The target is the bacterial transcription antitermination protein NusG.

Target sequence: MEKSWYVVHTYSGYENKVKTNLEKRVETMGMTDKIFRILVPMEEETEVKNGQKKTAMKKVFPGYVLAEMVMTDDSWYVVRNTPGVTGFVGSTAPIKTDSAAS

Starting minibinder: GRYYIRLYEYRDGKRYELMAVEVGPPPSEETVRENEKLFDKLDRELEERYRREGLSEEEIYEKYREKFKPLEYYVETLGMSLEEAIEAVLRQ

A model of the two together, with the target as the first chain:
């Protein structure tokens, strides 16, 4: 299977802990050649309240993290058994790639 | 509506779509903050418990996994609120 991006469902509010735990397990379980990047989608948000400017990072998609990985039984198992992960969105099928040239 | 996660890559000033996956509607920001507090409580109490028992980092990780399985069941199958499910897990 080729390297692709996958959407991983987690509990909203636990995304950063999932990311941290998964990154540790990738190294300890020898998955660095299968699991490459874990992203919690965030954006900067600026709010004006009572004439006061506040800036904070906001999770764009709470309850989801993105994983760049090669899907195998072992890499699936490592992700799925990370505390707080409830599954993959769209099963284990690869998410659409940019192979439209073919 | 319908909600999507879209990921893009920028090359030479042009945008290329890497993925688009349909997802559920987002929870409110208040719900996210409340959940973060609930999970911070869960993690703090479990960590204190297991470190007091002298468990190694790997043993603590396995204990977390053991707690998150029933948590998932309580929330997803039994329909418990997250707060109720976390309290149930902590009583064990």
């Amino acid at each position: 299977m080729e390297k692709s991006w996958y959407v991983v469902h987690t509990y909203s509010g636990y995304e950063n802990k999932v990311k941290t735990n998964l990154e540790k397990r990738v190294e300890t379980m020898g998955m660095t050649d299968k699991i490459f990047r874990i992203l919690v989608p965030m954006e900067e948000e600026t709010e004006v309240k009572n004439g006061q400017k506040k800036t904070a990072m906001k999770k764009v998609f709470p309850g989801y993290v993105l994983a760049e990985m090669v899907m195998t039984d072992d890499s699936w198992y490592v992700v799925r058994n990370t505390p707080g992960v409830t599954g993959f969105v769209g099963s284990t099928a690869p998410i659409k790639t940019d192979s439209a040239a073919s | 509506g319908r909600y999507y996660i879209r990921l893009y890559e920028y090359r030479d000033g042009k945008r290329y779509e890497l993925m688009a996956v349909e997802v559920g509607p987002p929870p409110s920001e208040e719900t996210v903050r409340e959940n973060e507090k609930l999970f911070d409580k869960l993690d703090r109490e479990l960590e204190e418990r297991y470190r007091r028992e002298g468990l190694s980092e790997e043993e603590i990780y396995e204990k977390y996994r053991e707690k998150f399985k029933p948590l998932e069941y309580y929330v997803e199958t039994l329909g418990m609120s997250l707060e109720e499910a976390i309290e149930a897990v902590l009583r064990q």

All structures and binding changes described here are computational predictions, and none was measured.

## Variant 1: E29->I and F68->K

Replacing two binder residues, E29->I and F68->K, weakened predicted binding sharply. In the second helix, F68 had rested against target Y14, P83 and G84. Lysine left that patch, hydrogen-bonded to nearby target backbone and brought its positive charge close to target R80. In the first helix, I29 still touched target K58 but could not form glutamate's salt bridge. Either change could have contributed, and the starting design remained the parent.

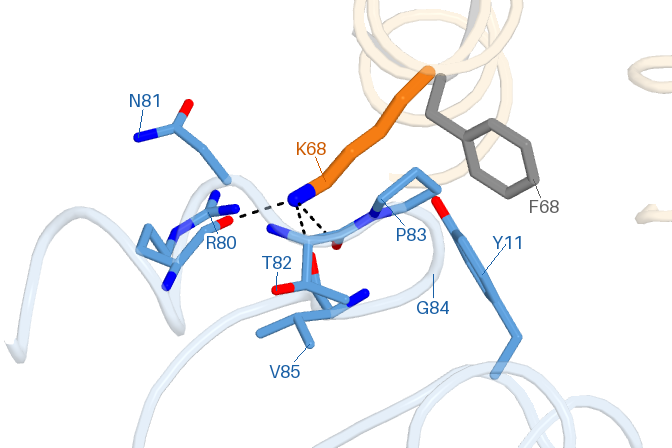
F68->K near target R80, T82, P83, G84 and V85, with the old side chain gray, the new one orange and the target blue. The close-ups each come from a single predicted structure, whose polar contacts are dashed; the text counts only contacts that most of the models share.

## Variant 2: P70->A

With P70->A in place, the binder was predicted to outperform the parent. Neither residue made steady contact with the target. Nearby, binder L71 gained contact with target Y11, while binder E72 and V75 lost theirs. Proline lacks the backbone NH that a helix uses for hydrogen bonding, so alanine may have let the second helix settle better. This variant became the parent.

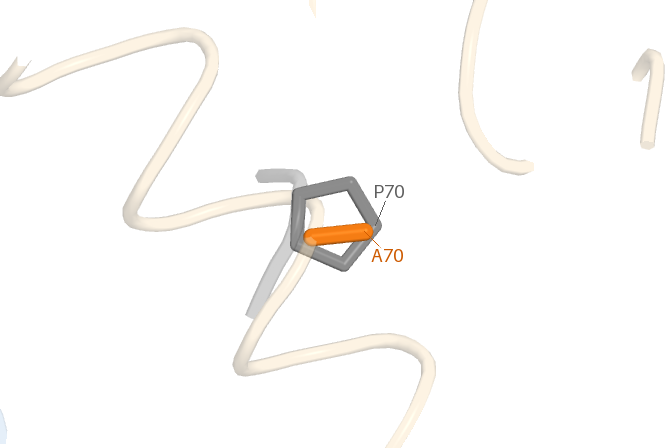
P70->A, with no target residue close enough to be drawn.

## Variant 3: E36->P and E76->D

The sequence containing E36->P and E76->D bound about as tightly as the parent in the model. In the first helix, proline kept contact with target G13 but gave up the salt bridge to target K59. Position 76 only grazed the target with either acid. The K59 bridge therefore looked dispensable. Neither replacement was kept.

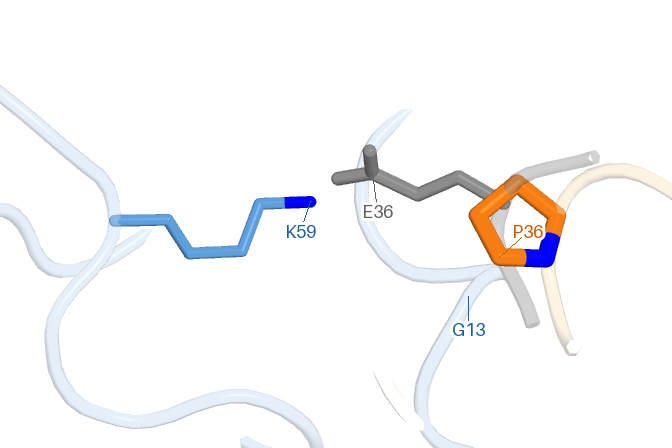
E36->P beside target G13 and K59.

## Variant 4: E36->Y

In this model, E36->Y appeared to leave the binder no better or worse at binding. Tyrosine stayed against target G13 and traded the K59 salt bridge for a hydrogen bond to target N16, while binder D40 lost its bridge to target K17. Position 36 seemed to accept very different side chains, and the parent stayed.

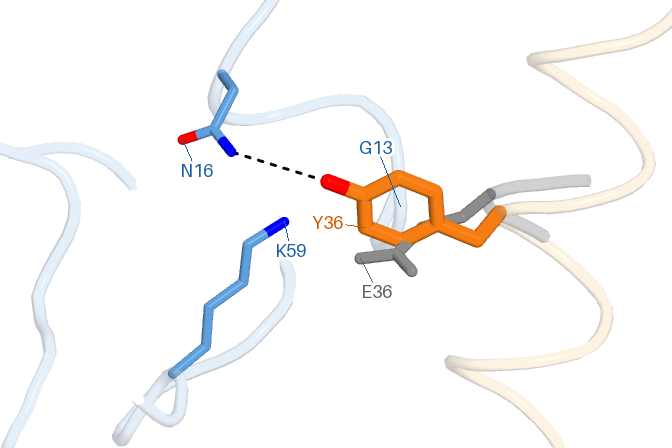
E36->Y with target G13, N16 and K59.

## Variant 5: R65->N and E72->Y

R65->N and E72->Y left an equally good predicted binder. Both sit in the second helix. R65 had leaned on target N81, whereas asparagine hydrogen-bonded to that residue's backbone and touched target P83. Y72 gave up a salt bridge with target R80 for contact with target T86 and a backbone hydrogen bond to target Y11. The new contacts may have offset the old, and neither change was adopted.

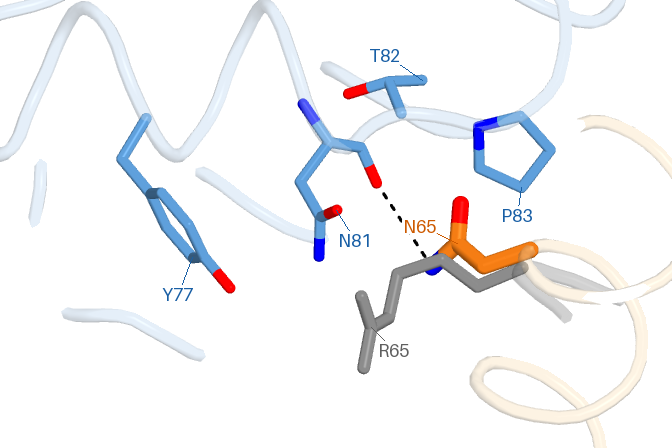
R65->N near target Y77, N81, T82 and P83.

## Variant 6: F39->V and F68->V

Together, F39->V and F68->V weakened predicted binding. The two rings, one from each helix, had both touched target Y14. V39 contacted target Y14 and K17 but no longer Y11, and V68 retained only target P83. Binder D43 also lost its hold on target Y14. Valine is hydrophobic but probably too short to cover this surface, although the cost cannot be divided between the two positions. The parent was retained.

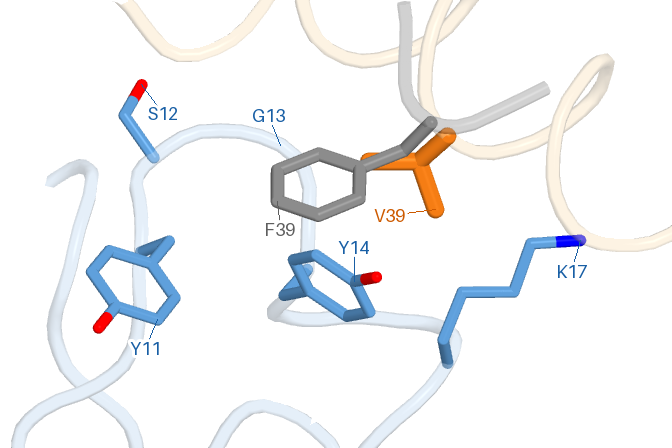
F39->V with target Y11, G13, Y14 and K17.

## Variant 7: V23->Y

With V23->Y in place, the binder underperformed the parent in the prediction. V23, in the loop after the second strand, had nestled against target Y64, whereas tyrosine merely brushed target F61. Binder G24 lost its backbone hydrogen bond to target Y64, and binder M19 and V21 lost contact with target W5 and V7, respectively. The ring was probably too bulky and unseated its neighbours. It was discarded.

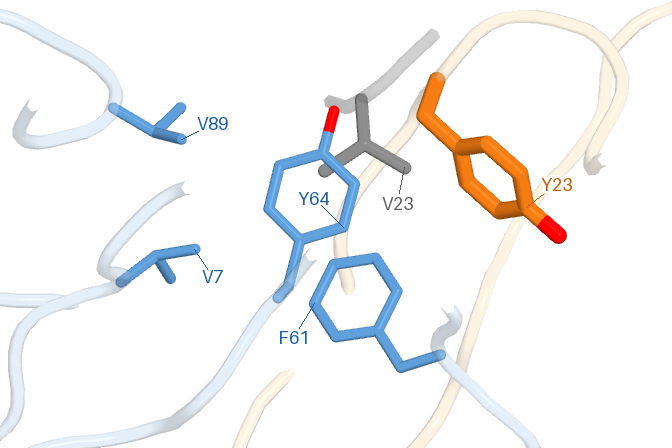
V23->Y among target V7, F61, Y64 and V89.

## Variant 8: P27->L and E72->P

The sequence containing P27->L and E72->P was predicted to bind more loosely. In the binder's loop, P27 had sat against target P62, which leucine only skimmed. P72 touched target Y11 but lost the salt bridge to target R80. That bridge had also vanished in variant 5 without a net penalty, so helix strain from proline or a poorer loop fit seems a likelier cause. Both replacements were dropped.

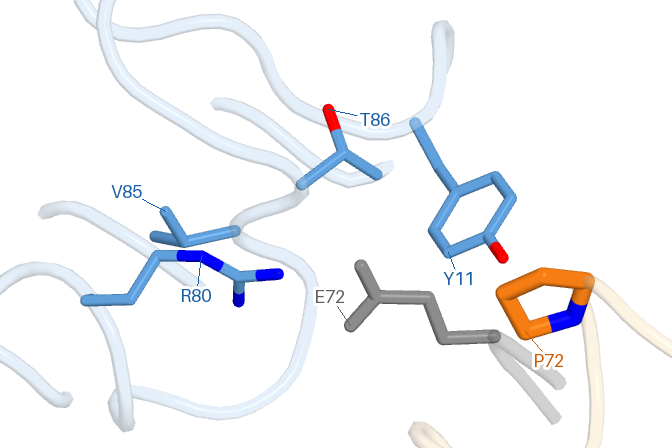
E72->P near target Y11, R80, V85 and T86.

## Variant 9: P27->A and E76->Q

In this model, P27->A and E76->Q appeared to leave binding essentially unchanged. Like leucine, alanine made only glancing contact with target S12 and P62, and Q76 stayed at the margin near target T86. Close contact with P62 from position 27 was apparently not essential, which shifts some suspicion for variant 8 toward its new proline. The parent stayed.

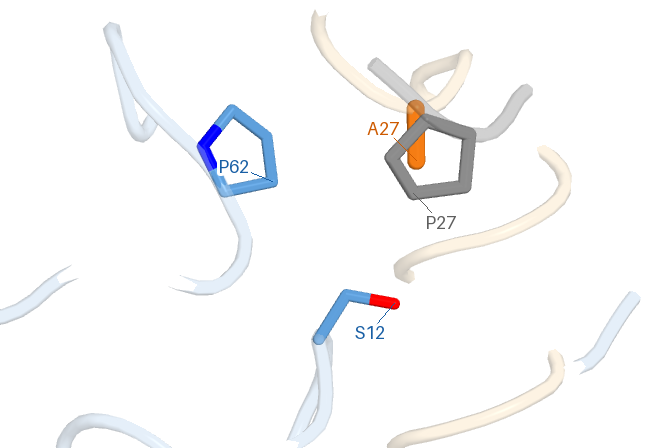
P27->A near target S12 and P62.

## Variant 10: G1->Q and M19->L

G1->Q and M19->L produced a stronger predicted binder. The N-terminal residue had no lasting target contact in either form. In the second strand, leucine touched the same target residues as methionine: W5, V7 and L66. Being less flexible, it may suit this hydrophobic patch at a lower entropic cost, but the contacts do not explain the gain or assign it to one replacement. Both entered the new parent.

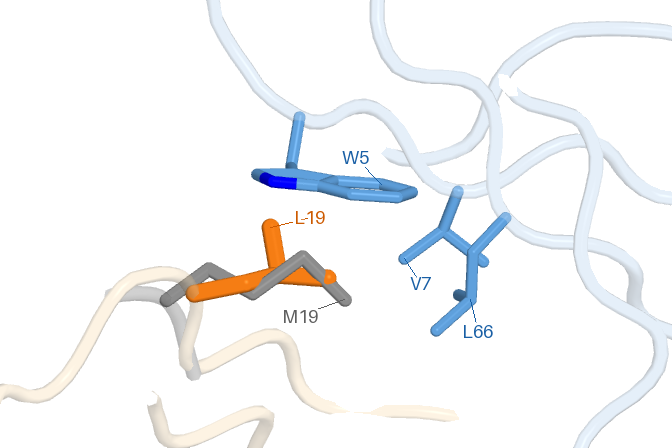
M19->L against target W5, V7 and L66.

## Variant 11: L19->I and G24->A

L19->I and G24->A had no appreciable effect on predicted binding. Isoleucine, which branches closer to the backbone, kept target W5 and V7 but lost L66. A24 preserved the hydrogen bond to target Y64, which uses the binder's main chain and so does not specifically require glycine. Neither was carried forward.

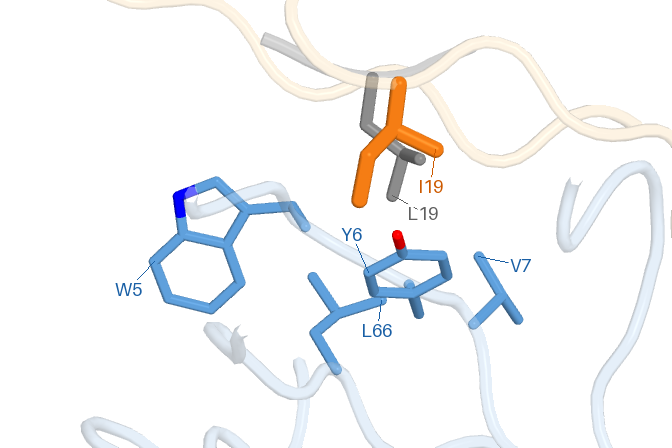
L19->I with target W5, V7 and L66.

## Variant 12: L7->Y and G24->A

With L7->Y and G24->A in place, the binder was predicted to match the parent. In the first strand, tyrosine kept leucine's contacts with target W5 and L66 and also reached target L39. A24 again held its backbone hydrogen bond. There was apparently room for a ring at position 7, but the pair brought no gain and was set aside.

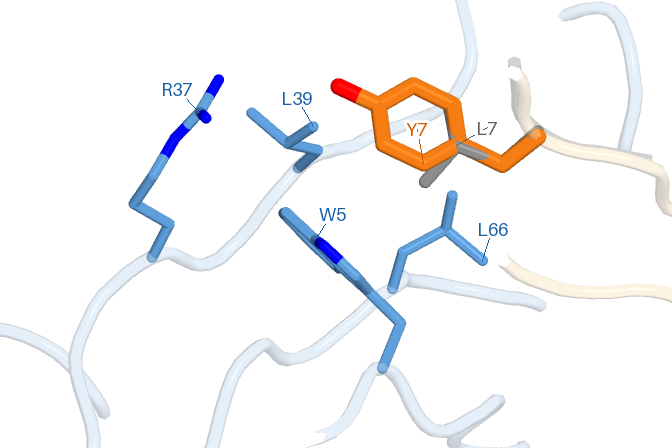
L7->Y near target W5, R37, L39 and L66.

## Variant 13: E57->Q and F68->R

The sequence containing E57->Q and F68->R bound far more loosely in the model. Glutamine removed a salt bridge from the second helix to target K24. Arginine still reached target Y14 and P83, even hydrogen-bonding to Y14, but lost G84. F68 had now been replaced in three unfavorable pairs, suggesting that this patch prefers a flat, uncharged ring, though no variant changed it alone. The parent was retained.

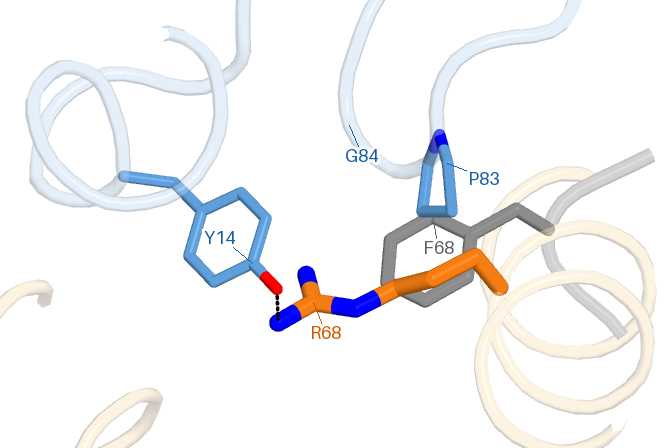
F68->R beside target Y14, P83 and G84.

## Variant 14: N35->H and E58->K

In this model, N35->H and E58->K appeared to leave the binder neither better nor worse at binding. In the first helix, histidine reproduced asparagine's hydrogen bonds to target S12 and added some packing there. The charge reversal in the second helix removed a salt bridge with target R25. Either that bridge mattered little or histidine compensated. Neither replacement was kept.

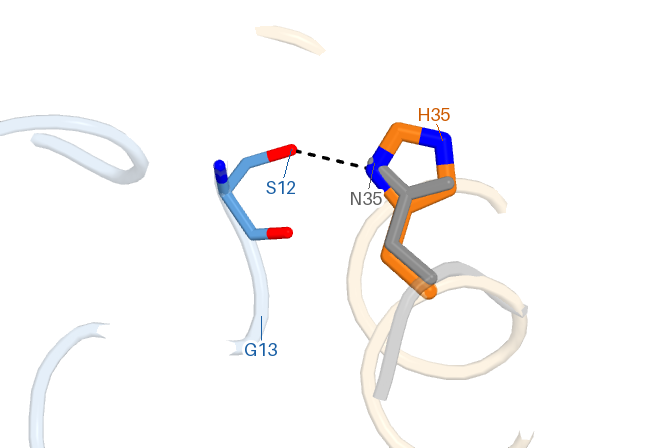
N35->H next to target S12 and G13.

## Variant 15: L18->Q

L18->Q left an equally good predicted binder. Glutamine lay against target W5 just as leucine had. Its methylene groups can cover part of an aromatic ring, which may be all this second-strand position needs to supply. The parent kept leucine.

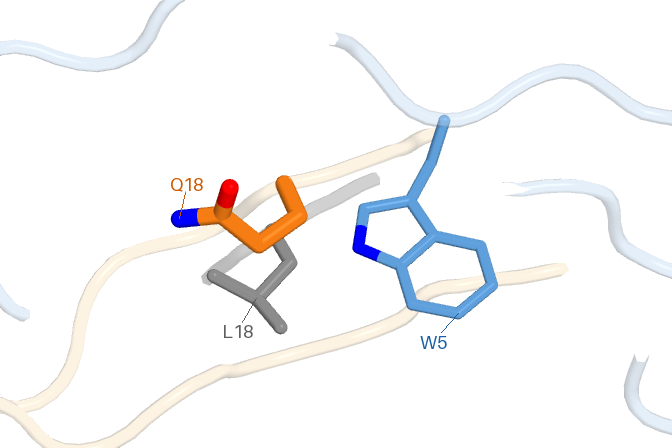
L18->Q against target W5.

## Variant 16: D43->P and R65->V

D43->P and R65->V weakened predicted binding greatly, and the binder shifted on the target. In the first helix, D43 had hydrogen-bonded to target Y14 and formed a salt bridge with target K17. Proline could do neither, merely touching K17, and may have distorted the helix. V65 kept target P83 but lost N81, which both arginine and asparagine had engaged. Either loss could matter, and the pair was discarded.

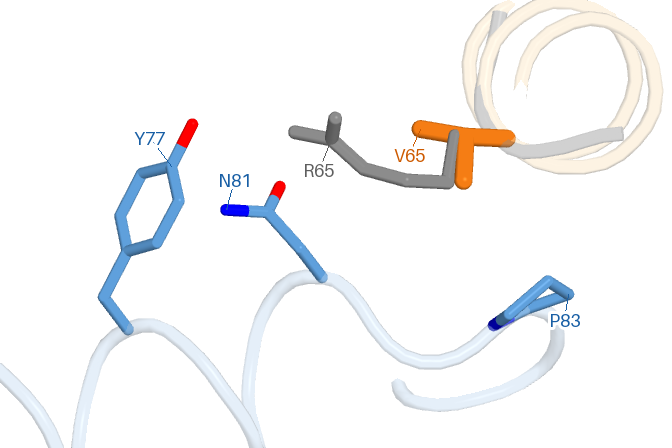
R65->V near target Y77, N81 and P83.

## Variant 17: E29->A

With E29->A in place, the binder matched the parent in the prediction. Alanine lost the salt bridge to target K58 but also removed a negative charge near target E45, so the effects may have cancelled. This points toward F68->K as the main problem in variant 1, although isoleucine at position 29 was never tested alone. The parent stayed.

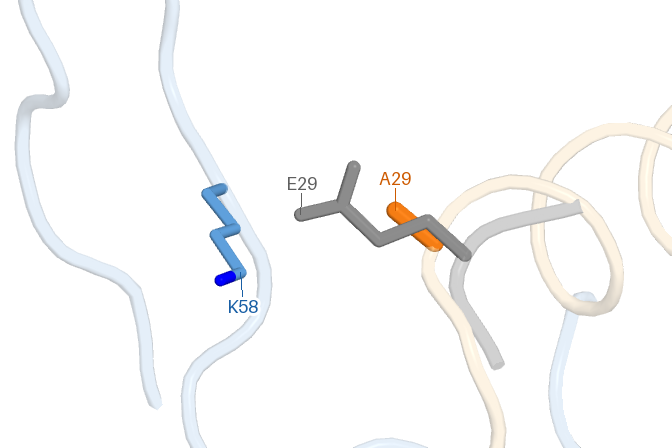
E29->A near target K58.

## Variant 18: Y4->F and Y64->I

The sequence containing the binder replacements Y4->F and Y64->I was predicted to bind more tightly. Position 4, in the first strand, only brushed target F61 with either ring. In the second helix, binder Y64 had grazed target Y14 and P83, while isoleucine made no steady contact. Nearby, binder Y61 gained contact with target N21. Better packing within the binder is possible, but the interface offers no clear explanation. Both replacements were kept.

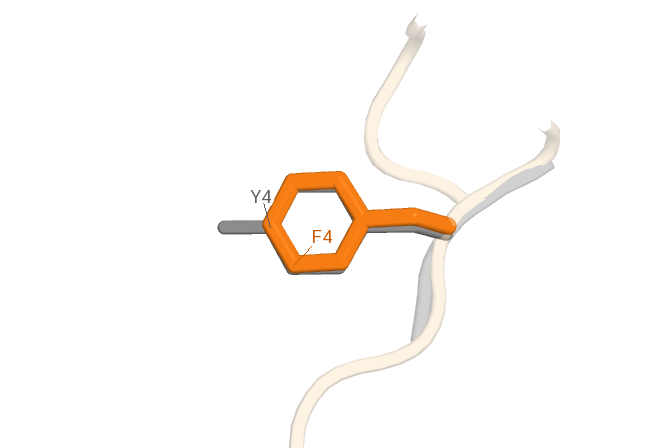
Y4->F, with no target residue near enough to be shown.

## The final design

Variant 18 was the best overall, with far better predicted binding than the start and a confidently modelled interface. It carried G1->Q, Y4->F, M19->L, Y64->I and P70->A.

Final sequence: QRYFIRLYEYRDGKRYELLAVEVGPPPSEETVRENEKLFDKLDRELEERYRREGLSEEEIYEKIREKFKALEYYVETLGMSLEEAIEAVLRQ

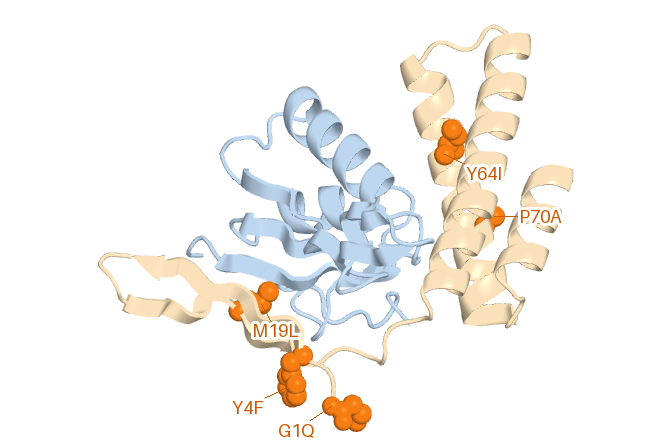
The final complex, with the target pale blue, the binder pale orange and side chains that differ from the start as orange spheres.

## What the predictions favor

The predictions favor hydrophobic coverage of two target surfaces. Binder I5, L7, L19, V21 and V23 covered the one formed by target W5, V7, F61, Y64, L66 and V89, supported by a backbone hydrogen bond from binder position 24. Position 7 tolerated a ring, but position 23 appears to need a compact side chain.

On the other surface, target Y11, Y14, P83 and G84 appear to want aromatic rings at binder positions 39 and 68. Beside them, the predictions support keeping an acid at binder position 43 for target Y14 and K17, and hydrogen-bonding side chains at 35 for target S12 and 65 for target N81. These preferences rest on paired replacements and are less certain.

Salt bridges from binder positions 29, 36, 58 and 72 looked negotiable. Of the five retained replacements, only L19 lay firmly against the target, so positions outside the interface also deserve attention. The predictions argue against bulk at 23, a positive charge at 68, shrinking both central phenylalanines, and proline at helical positions 43, 70 and 72, although it was tolerated at 36.